# Nanobody variants against a bacterial OB-fold protein

The starting design is a 116-residue nanobody that cannot be placed with confidence on its target, a bacterial OB-fold domain-containing protein. All structures and binding outcomes here come from prediction, not measurement.

Target sequence, possibly a single domain: MKSFVLCLLLPLLHYQQPAYTIGEVMRKARQLHSDSTTVQITGYIIKKVGETDYMFEDKTAEIRVDIDPKFMPQRPVSDKEAVVIKALVQYEVNKPITLKVNQPVVNQ

Starting nanobody: QLQLVESGGGLVQAGGSLRLSCTASGSTNRMGWFRQGPGKEREFVAVISIYTGRTYYVDSVKGRFTISRDNAKNTLYLQMNSLKSEDTAVYYCAADTAPLNEDRYWGKGTRVTVSS

Here is the predicted structure of the unmutated complex.
């Protein structure tokens, strides 16, 4: 009983959310979506394009991201400050790849 | 189809400077420079976001290379200063025409050789 529980907890404790670029996410989007991988990306929120939708950019690409207001920092986010997002990849055949933020956005 | 025309490559001594140019035939979302050195994979050098004007560089060129753009001429520049032998490569202009990076276009490349 104790060993089984410890083994299950150890794998979960050792998995770090890997850092990705937007370009890497786009190349691996089907796999990341299928695996329900939360990706961590450092970049800039550069434009609001809907009620909860934003354009997000890094050195490799731009991508649309859905950010529930509960995940936004209390102070306004400037397009001059890098942020770290943690998000699920939304993939559908013949549609643009997008992200859905699932943890608080952190100023860097 | 977007066309990219590069110029400005050549032979230069270490410590010298070169300015690369790239003219695009149409609208772009992002433009940048990549390079491929002998026996190496193509690597990112610098990019500029057309909407924000924000620039990004690979660490090995920060402080030595400057990417810029002339909006009126639809021309991208790479000013390369303090050149080193490891900067020897074929330099490729790249451009994206859509935000999702689905249509990336490449120039034919311009060779830069840095002699010691």
């Amino acid at each position: 009983m104790k060993s089984f529980v410890l083994c299950l907890l150890l794998p979960l404790l050792h998995y770090q959310q890997p850092a990705y670029t937007i370009g890497e996410v786009m190349r691996k989007a089907r796999q990341l979506h299928s695996d329900s991988t939360t990706v961590q990306i450092t970049g800039y929120i550069i434009k609001k394009v809907g009620e909860t939708d934003y354009m997000f950019e890094d050195k490799t690409a731009e991508i649309r991201v859905d950010i529930d207001p509960k995940f936004m920092p209390q102070r306004p986010v400037s397009d001059k400050e890098a942020v770290v997002i943690k998000a699920l990849v939304q993939y559908e055949v013949n549609k643009p790849i997008t992200l859905k933020v699932n943890q608080p956005v952190v100023n860097q | 189809q977007l066309q990219l025309v590069e110029s400005g490559g050549g032979l230069v001594q270490a410590g010298g400077s070169l300015r690369l140019s790239c003219t695009a035939s149409g609208s772009t979302n992002r433009m940048g420079w990549f390079r491929q050195g002998p026996g190496k994979e193509r690597e990112f050098v610098a990019v500029i976001s057309i909407y924000t004007g924000r620039t990004y560089y690979v660490d090995s060129v920060k402080g030595r290379f400057t990417i810029s753009r002339d909006n009126a001429k639809n021309t991208l520049y790479l000013q390369m200063n303090s050149l080193k032998s490891e900067d020897t490569a074929v330099y490729y202009c790249a451009a994206d025409t859509a935000p999702l990076n689905e249509d990336r276009y490449w120039g034919k490349g311009t060779r830069v050789t840095v002699s010691s």

Numbering runs sequentially along each chain and follows no antibody scheme. Every replacement is in the binder, and each variant is compared with the baseline, the best design so far.

## Y51R+R54K

Problem: The binder's Y51 and R54 lie in CDR2, the second binding loop, with no reliable contacts. How does predicted binding shift, if at all, with Y51R+R54K?

Solution: It shifts downward, and the start remains the baseline. The pose is still uncertain, and neither replacement can be blamed alone.

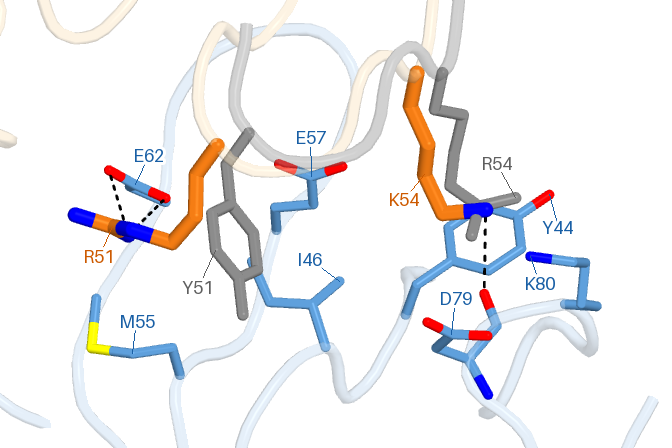
Y51R+R54K, with old side chains in gray, new ones in orange and target residues, including I46, E57 and D79, in blue. In every panel, a dashed line is a polar contact in that particular model; the text counts only contacts that most of the models share.

## R30S

Problem: R30S puts a small polar side chain in CDR1, where the arginine has no clear partner. Where does this variant land relative to the baseline?

Solution: Below it in predicted binding, so R30 stays. Length or charge may matter, but there is no dependable pose to show how.

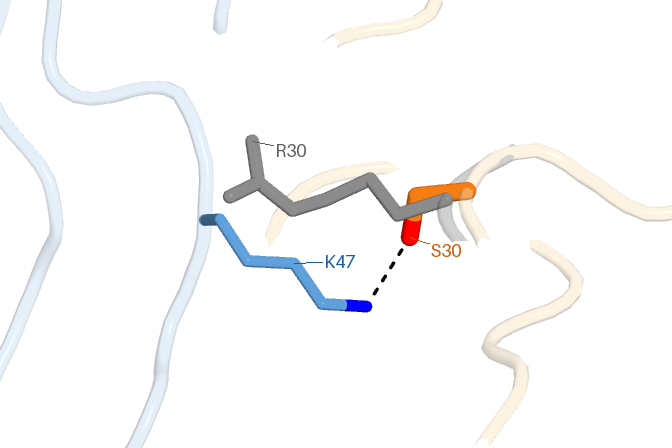
R30S near target K47, with the old binder laid onto the new pose.

## R30V

Problem: Does R30V, which gives the same unplaced position a branched hydrophobic side chain, make the binder stick better?

Solution: No, predicted binding is worse and the placement stays unresolved. With both serine and valine rejected, arginine may offer something that short, neutral residues lack.

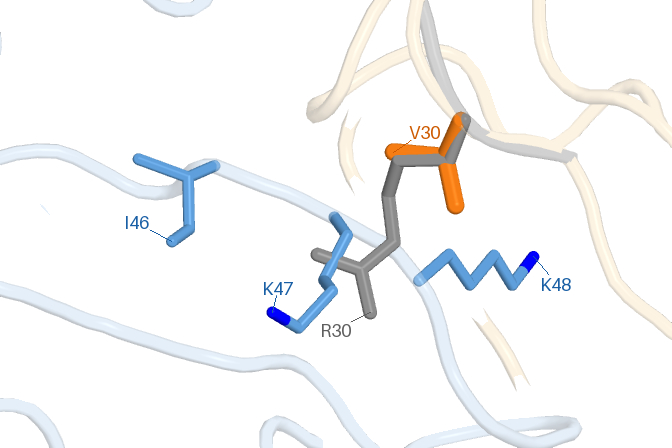
R30V near target I46, K47 and K48, with the old binder laid onto the new pose.

## R54N

Problem: The binder's R54 has no assignable contacts. With the shorter, neutral side chain of R54N, would the complex be more or less stable?

Solution: Less stable, by prediction, with no trustworthy contacts to explain the loss. R54 stays.

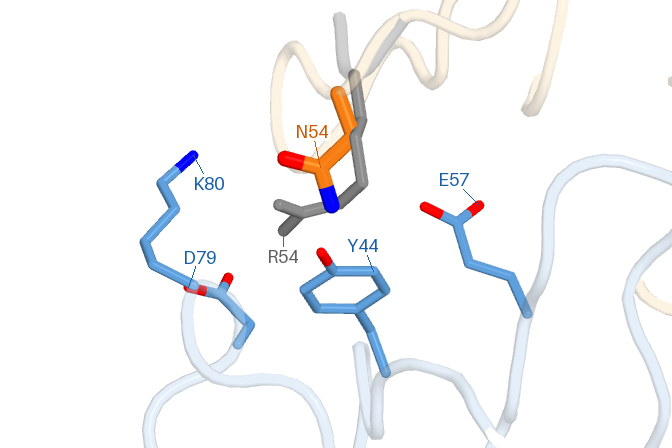
R54N with target Y44, E57, D79 and K80.

## R104Y

Problem: R104Y puts an aromatic ring in CDR3, the third binding loop, replacing an arginine whose partners are unknown. How does binding shift?

Solution: Predicted binding shifts downward, so R104 stays. The unsettled pose leaves the cause open.

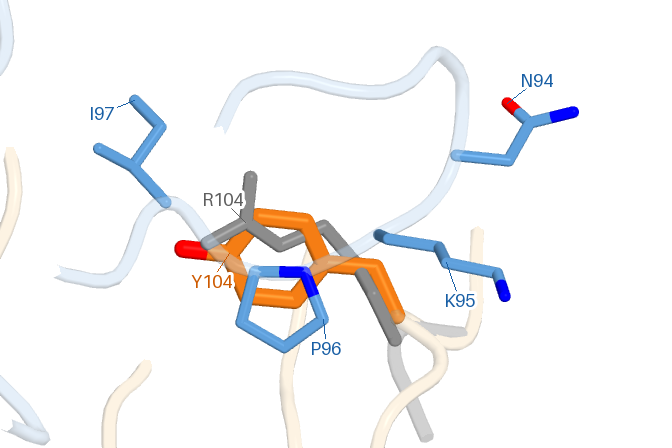
R104Y near target K95, P96 and I97, with the old binder laid onto the new pose.

## Y51S

Problem: Y51S shrinks a CDR2 tyrosine that has no established contacts. Where does this variant land?

Solution: Above the baseline in predicted binding, and Y51S is carried forward. The binder now has a confident pose, with its S51 just grazing I46 on a target strand. So light a contact suggests that the gain comes from removing bulk.

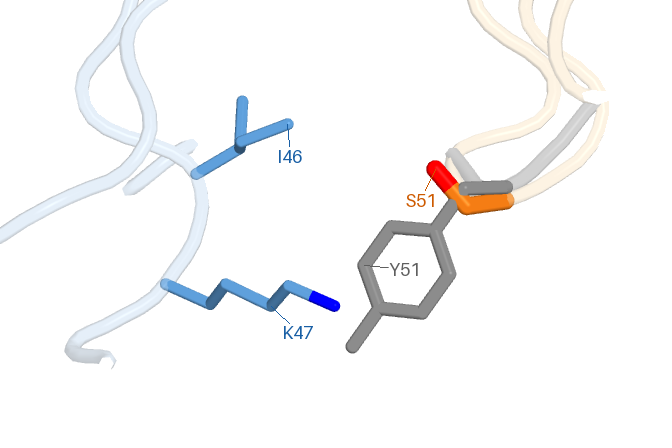
Y51S with target I46 and K47.

## E102L

Problem: The binder's E102, in CDR3, only brushes target I97. Does the hydrophobic replacement E102L make the binder stick better?

Solution: No, it is predicted to bind worse, and E102 stays. The pose becomes uncertain again, so contacts offer no explanation.

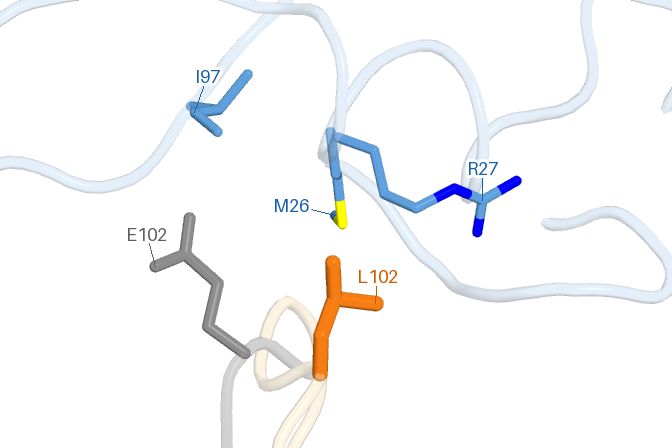
E102L with target M26, R27 and I97.

## T52A

Problem: The binder's T52, in CDR2, rests against target I46. With T52A, would the complex be more or less stable?

Solution: About equally stable in the prediction, and the baseline keeps T52. The alanine only skims target I46 and E57, suggesting that the threonine's packing contributes little.

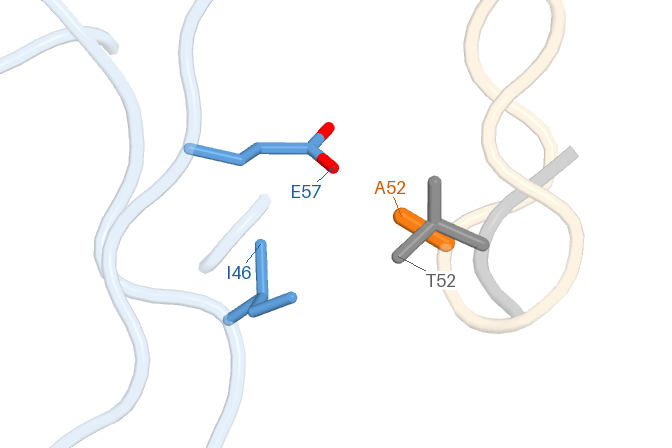
T52A with target I46 and E57.

## L100G+N101S

Problem: In the binder's CDR3, L100 lies against target I63 and P96, while N101 grazes target M26. How does binding shift with L100G+N101S?

Solution: Predicted binding shifts sharply upward, and both replacements join the baseline. The binder's G100 forms backbone-to-backbone hydrogen bonds with target E62 and I97, while S101 still only grazes M26.

Elsewhere, binder R54 gains packing against target I46, and binder E102 against target I97. Binder S49 loses its hydrogen bond to target E57, and binder T52 its packing against I46. Glycine probably lets the loop approach closely enough for the backbones to pair, though this variant cannot separate the replacements.

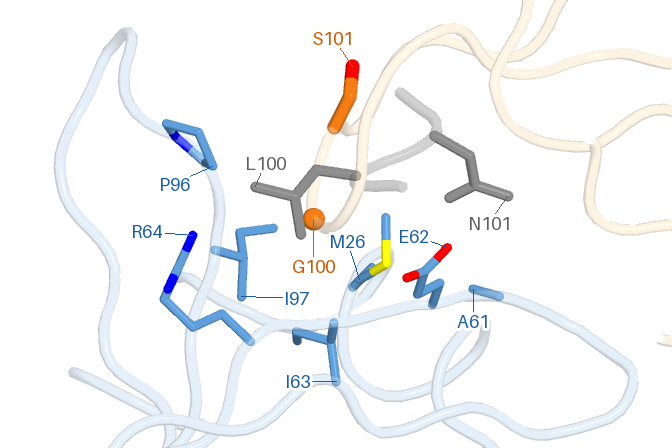
L100G+N101S with target M26, E62, I63, P96 and I97.

## P99V

Problem: The binder's P99, beside the new glycine, sits against target M55 and E62. Where does P99V land relative to the baseline?

Solution: Below it in predicted binding, so P99 stays. Valine keeps those contacts and adds target I63, so lost packing is not the explanation. Its branched shape may suit this loop less well.

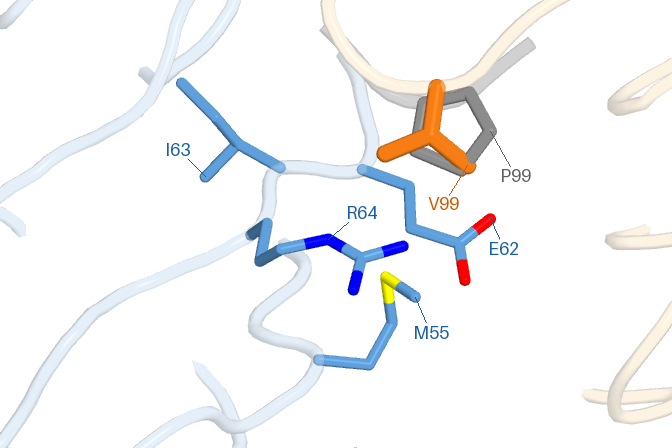
P99V with target M55, E62 and I63.

## P99S

Problem: Does P99S, a small polar replacement for the proline against target M55 and E62, make the binder stick better?

Solution: No, predicted binding stays roughly where it was, and P99 is retained. Serine keeps contact with E62 alone. Binder N29, F44 and R54 lose contacts with target E62, K59 and I46 respectively, while binder S49, T52 and E102 gain them with target E57, I46 and M26. These changes may cancel out.

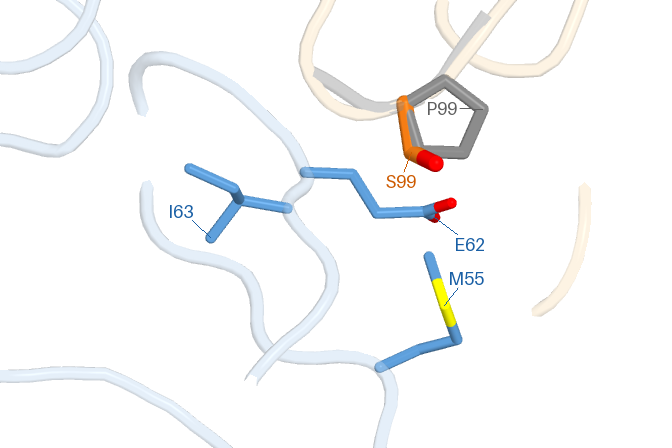
P99S with target M55, E62 and I63.

## E102L beside G100 and S101

Problem: The binder's E102 now lies against target I97. With E102L in this altered loop, would the complex be more or less stable?

Solution: More stable, by prediction, and E102L is carried forward. Leucine nestles against target I97 and the helix residue M26, hydrophobic partners that should suit it better than a charged glutamate. The same replacement lost earlier, so its benefit probably depends on how the neighbouring residues position it.

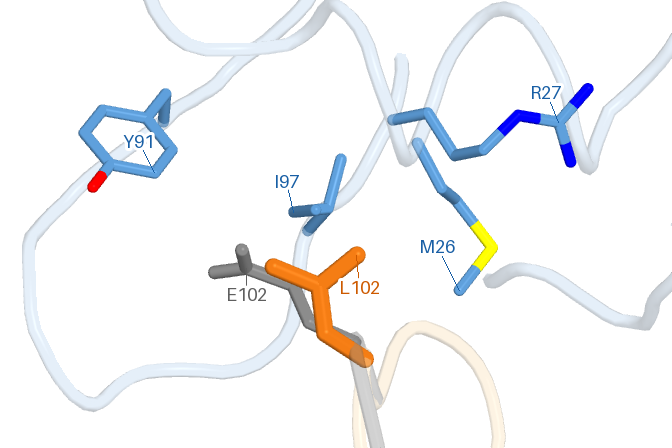
E102L with target M26, R27, Y91 and I97.

## G100L

Problem: The backbone of binder G100 pairs with those of target E62 and I97. How does binding shift when G100L restores the leucine?

Solution: Predicted binding shifts steeply downward, and the binder can no longer be placed reliably. G100 stays. This variant isolates position 100 and supports the idea that, at least alongside L102, the close approach leaves no room for a bulky side chain.

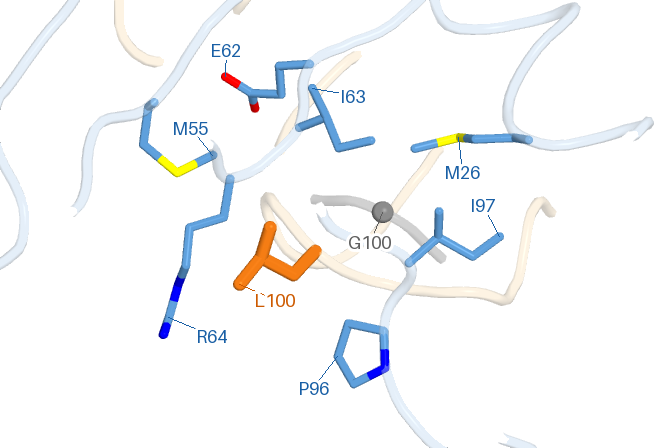
G100L with target E62, I63, P96 and I97.

## Y56K

Problem: The binder's Y56, at the edge of CDR2, lies across target Y44, E57, D58 and K59 and hydrogen-bonds to E57. Where does Y56K land?

Solution: Far below the baseline in predicted binding, so Y56 stays. Lysine forms a salt bridge with target E57, but the ring's packing is gone. Binder R30 also loses its own bridge to E57 and its hydrogen bonds to the target backbone at D58 and K59. New contacts from binder S49, S51 and T52 apparently cannot compensate.

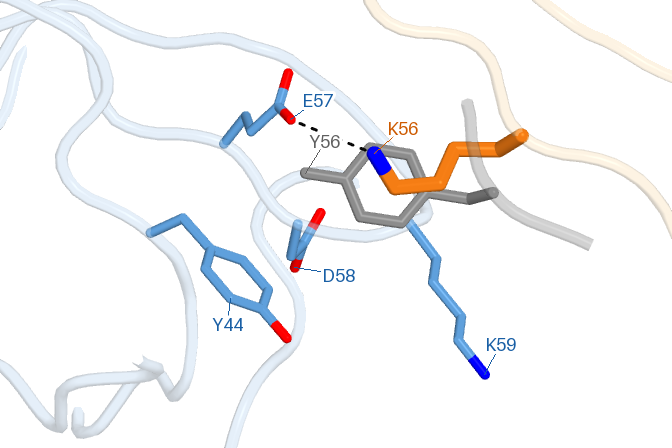
Y56K with target Y44, E57, D58 and K59.

## R30M+R104Y

Problem: Binder R30 forms a salt bridge with target E57, hydrogen-bonds to the backbone of D58 and K59, and rests on A61. Binder R104 hydrogen-bonds to the backbone of target T60. Does R30M+R104Y make the binder stick better?

Solution: No, predicted binding is far worse, and both arginines stay. No reliable pose remains. Losing their hold around this target loop is the likely cause, though each replacement's share is unknown.

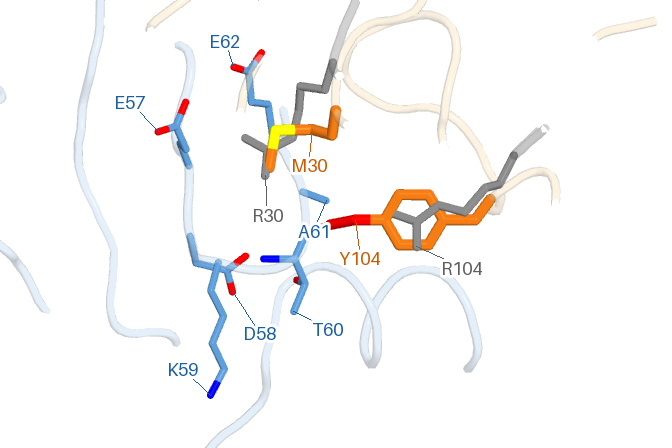
R30M+R104Y with target E57, D58, K59, T60 and A61.

## Y56V

Problem: Y56V removes the ring that covers target Y44 and E57 to K59, along with its hydroxyl. Would the complex be more or less stable?

Solution: Much less stable in the prediction, leaving the baseline unchanged. Valine reaches only target K59. It seems too small for this patch, even with added contacts from binder R30 and S49 to target E62, and from binder R54 to target E57.

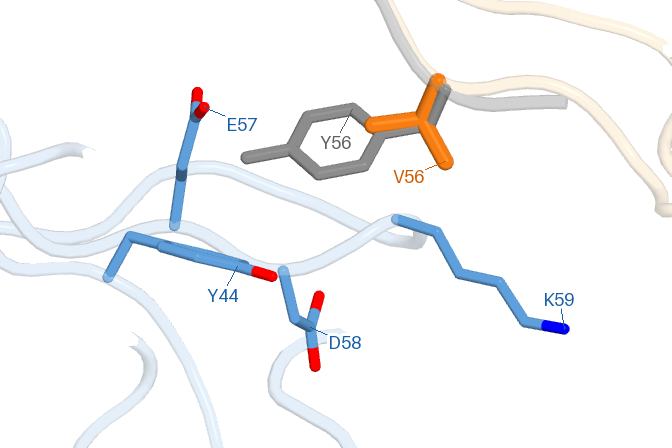
Y56V with target Y44, E57, D58 and K59.

## R54H+L102Y

Problem: Binder R54 lies against target Y44 and I46, forms a salt bridge with E57 and hydrogen-bonds to the D79 backbone. Binder L102 touches target M26 and I97. How does binding shift with R54H+L102Y?

Solution: Predicted binding shifts far downward, and neither replacement is kept. Histidine touches target I46 and D79 and hydrogen-bonds to E57, losing Y44 and the salt bridge. Tyrosine keeps target M26 but trades I97 for R27, while binder T52 regains target I46. Either the lost charge pairing or the altered hydrophobic fit could be responsible.

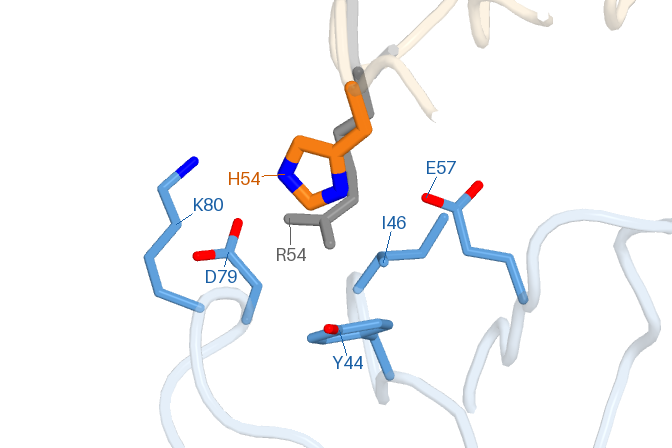
R54H with target Y44, I46, E57 and D79.

## Y56I

Problem: Y56I puts isoleucine where tyrosine spans target Y44 and E57 to K59. Where does this variant land relative to the baseline?

Solution: Below it in predicted binding, so Y56 stays. Isoleucine contacts target E57, D58 and K59 but misses Y44 and the hydrogen bond to E57. Its broader packing may explain why it costs less than valine or lysine.

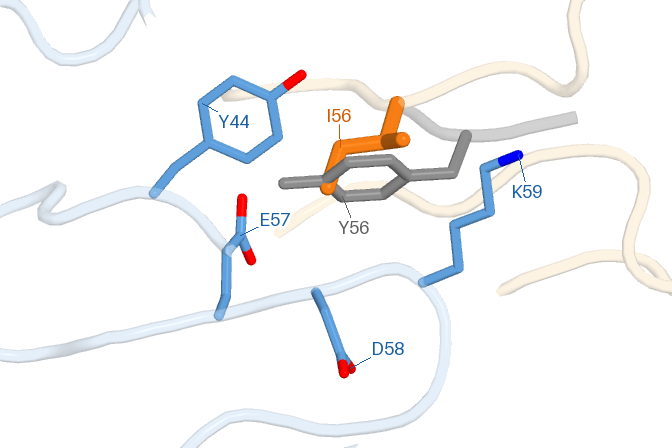
Y56I with target Y44, E57, D58 and K59.

## Y51S+L100G+N101S+E102L

The best design overall carries Y51S+L100G+N101S+E102L. It has a confidently modelled interface and is predicted to bind far better than the start.

Final nanobody: QLQLVESGGGLVQAGGSLRLSCTASGSTNRMGWFRQGPGKEREFVAVISISTGRTYYVDSVKGRFTISRDNAKNTLYLQMNSLKSEDTAVYYCAADTAPGSLDRYWGKGTRVTVSS

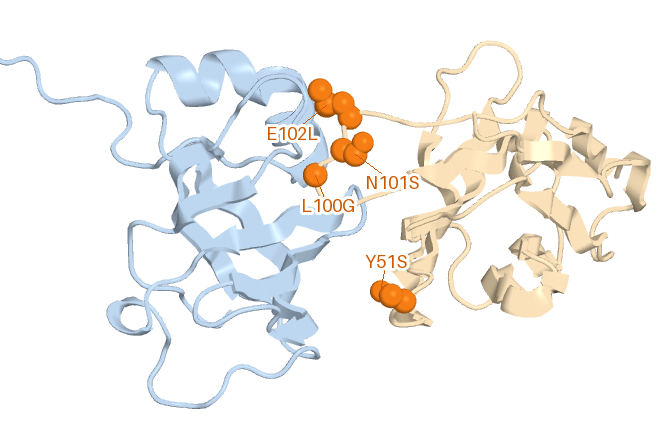
The whole final complex, with the target in pale blue, the binder in pale orange and side chains that differ from the start as orange spheres.

## What does this target want from a binder?

Around target E57 and the adjoining loop, the predictions favor long hydrogen-bond donors and an aromatic ring. Binder R30 and R54 both pair with E57, and they and R104 also bond to the target's backbone. Tyrosine at binder position 56 combines broad packing with a hydrogen bond. In support, the binder's framework residues F44 and V47 rest against target K59, and its N29 bonds to target E62.

In CDR3, the predictions favor glycine at 100 for backbone pairing with target E62 and I97. With G100 and S101 in place, they favor leucine at 102 against target M26 and I97. Small serine is preferred at binder position 51, while alanine at 52 and serine at 99 are tolerated.

The predictions argue against bulk at binder positions 51 and 100, valine at 99, and the tested replacements of R30, R54, Y56 and R104. A new salt bridge or an extra hydrophobic contact does not by itself improve predicted binding, especially when it displaces the network around target E57.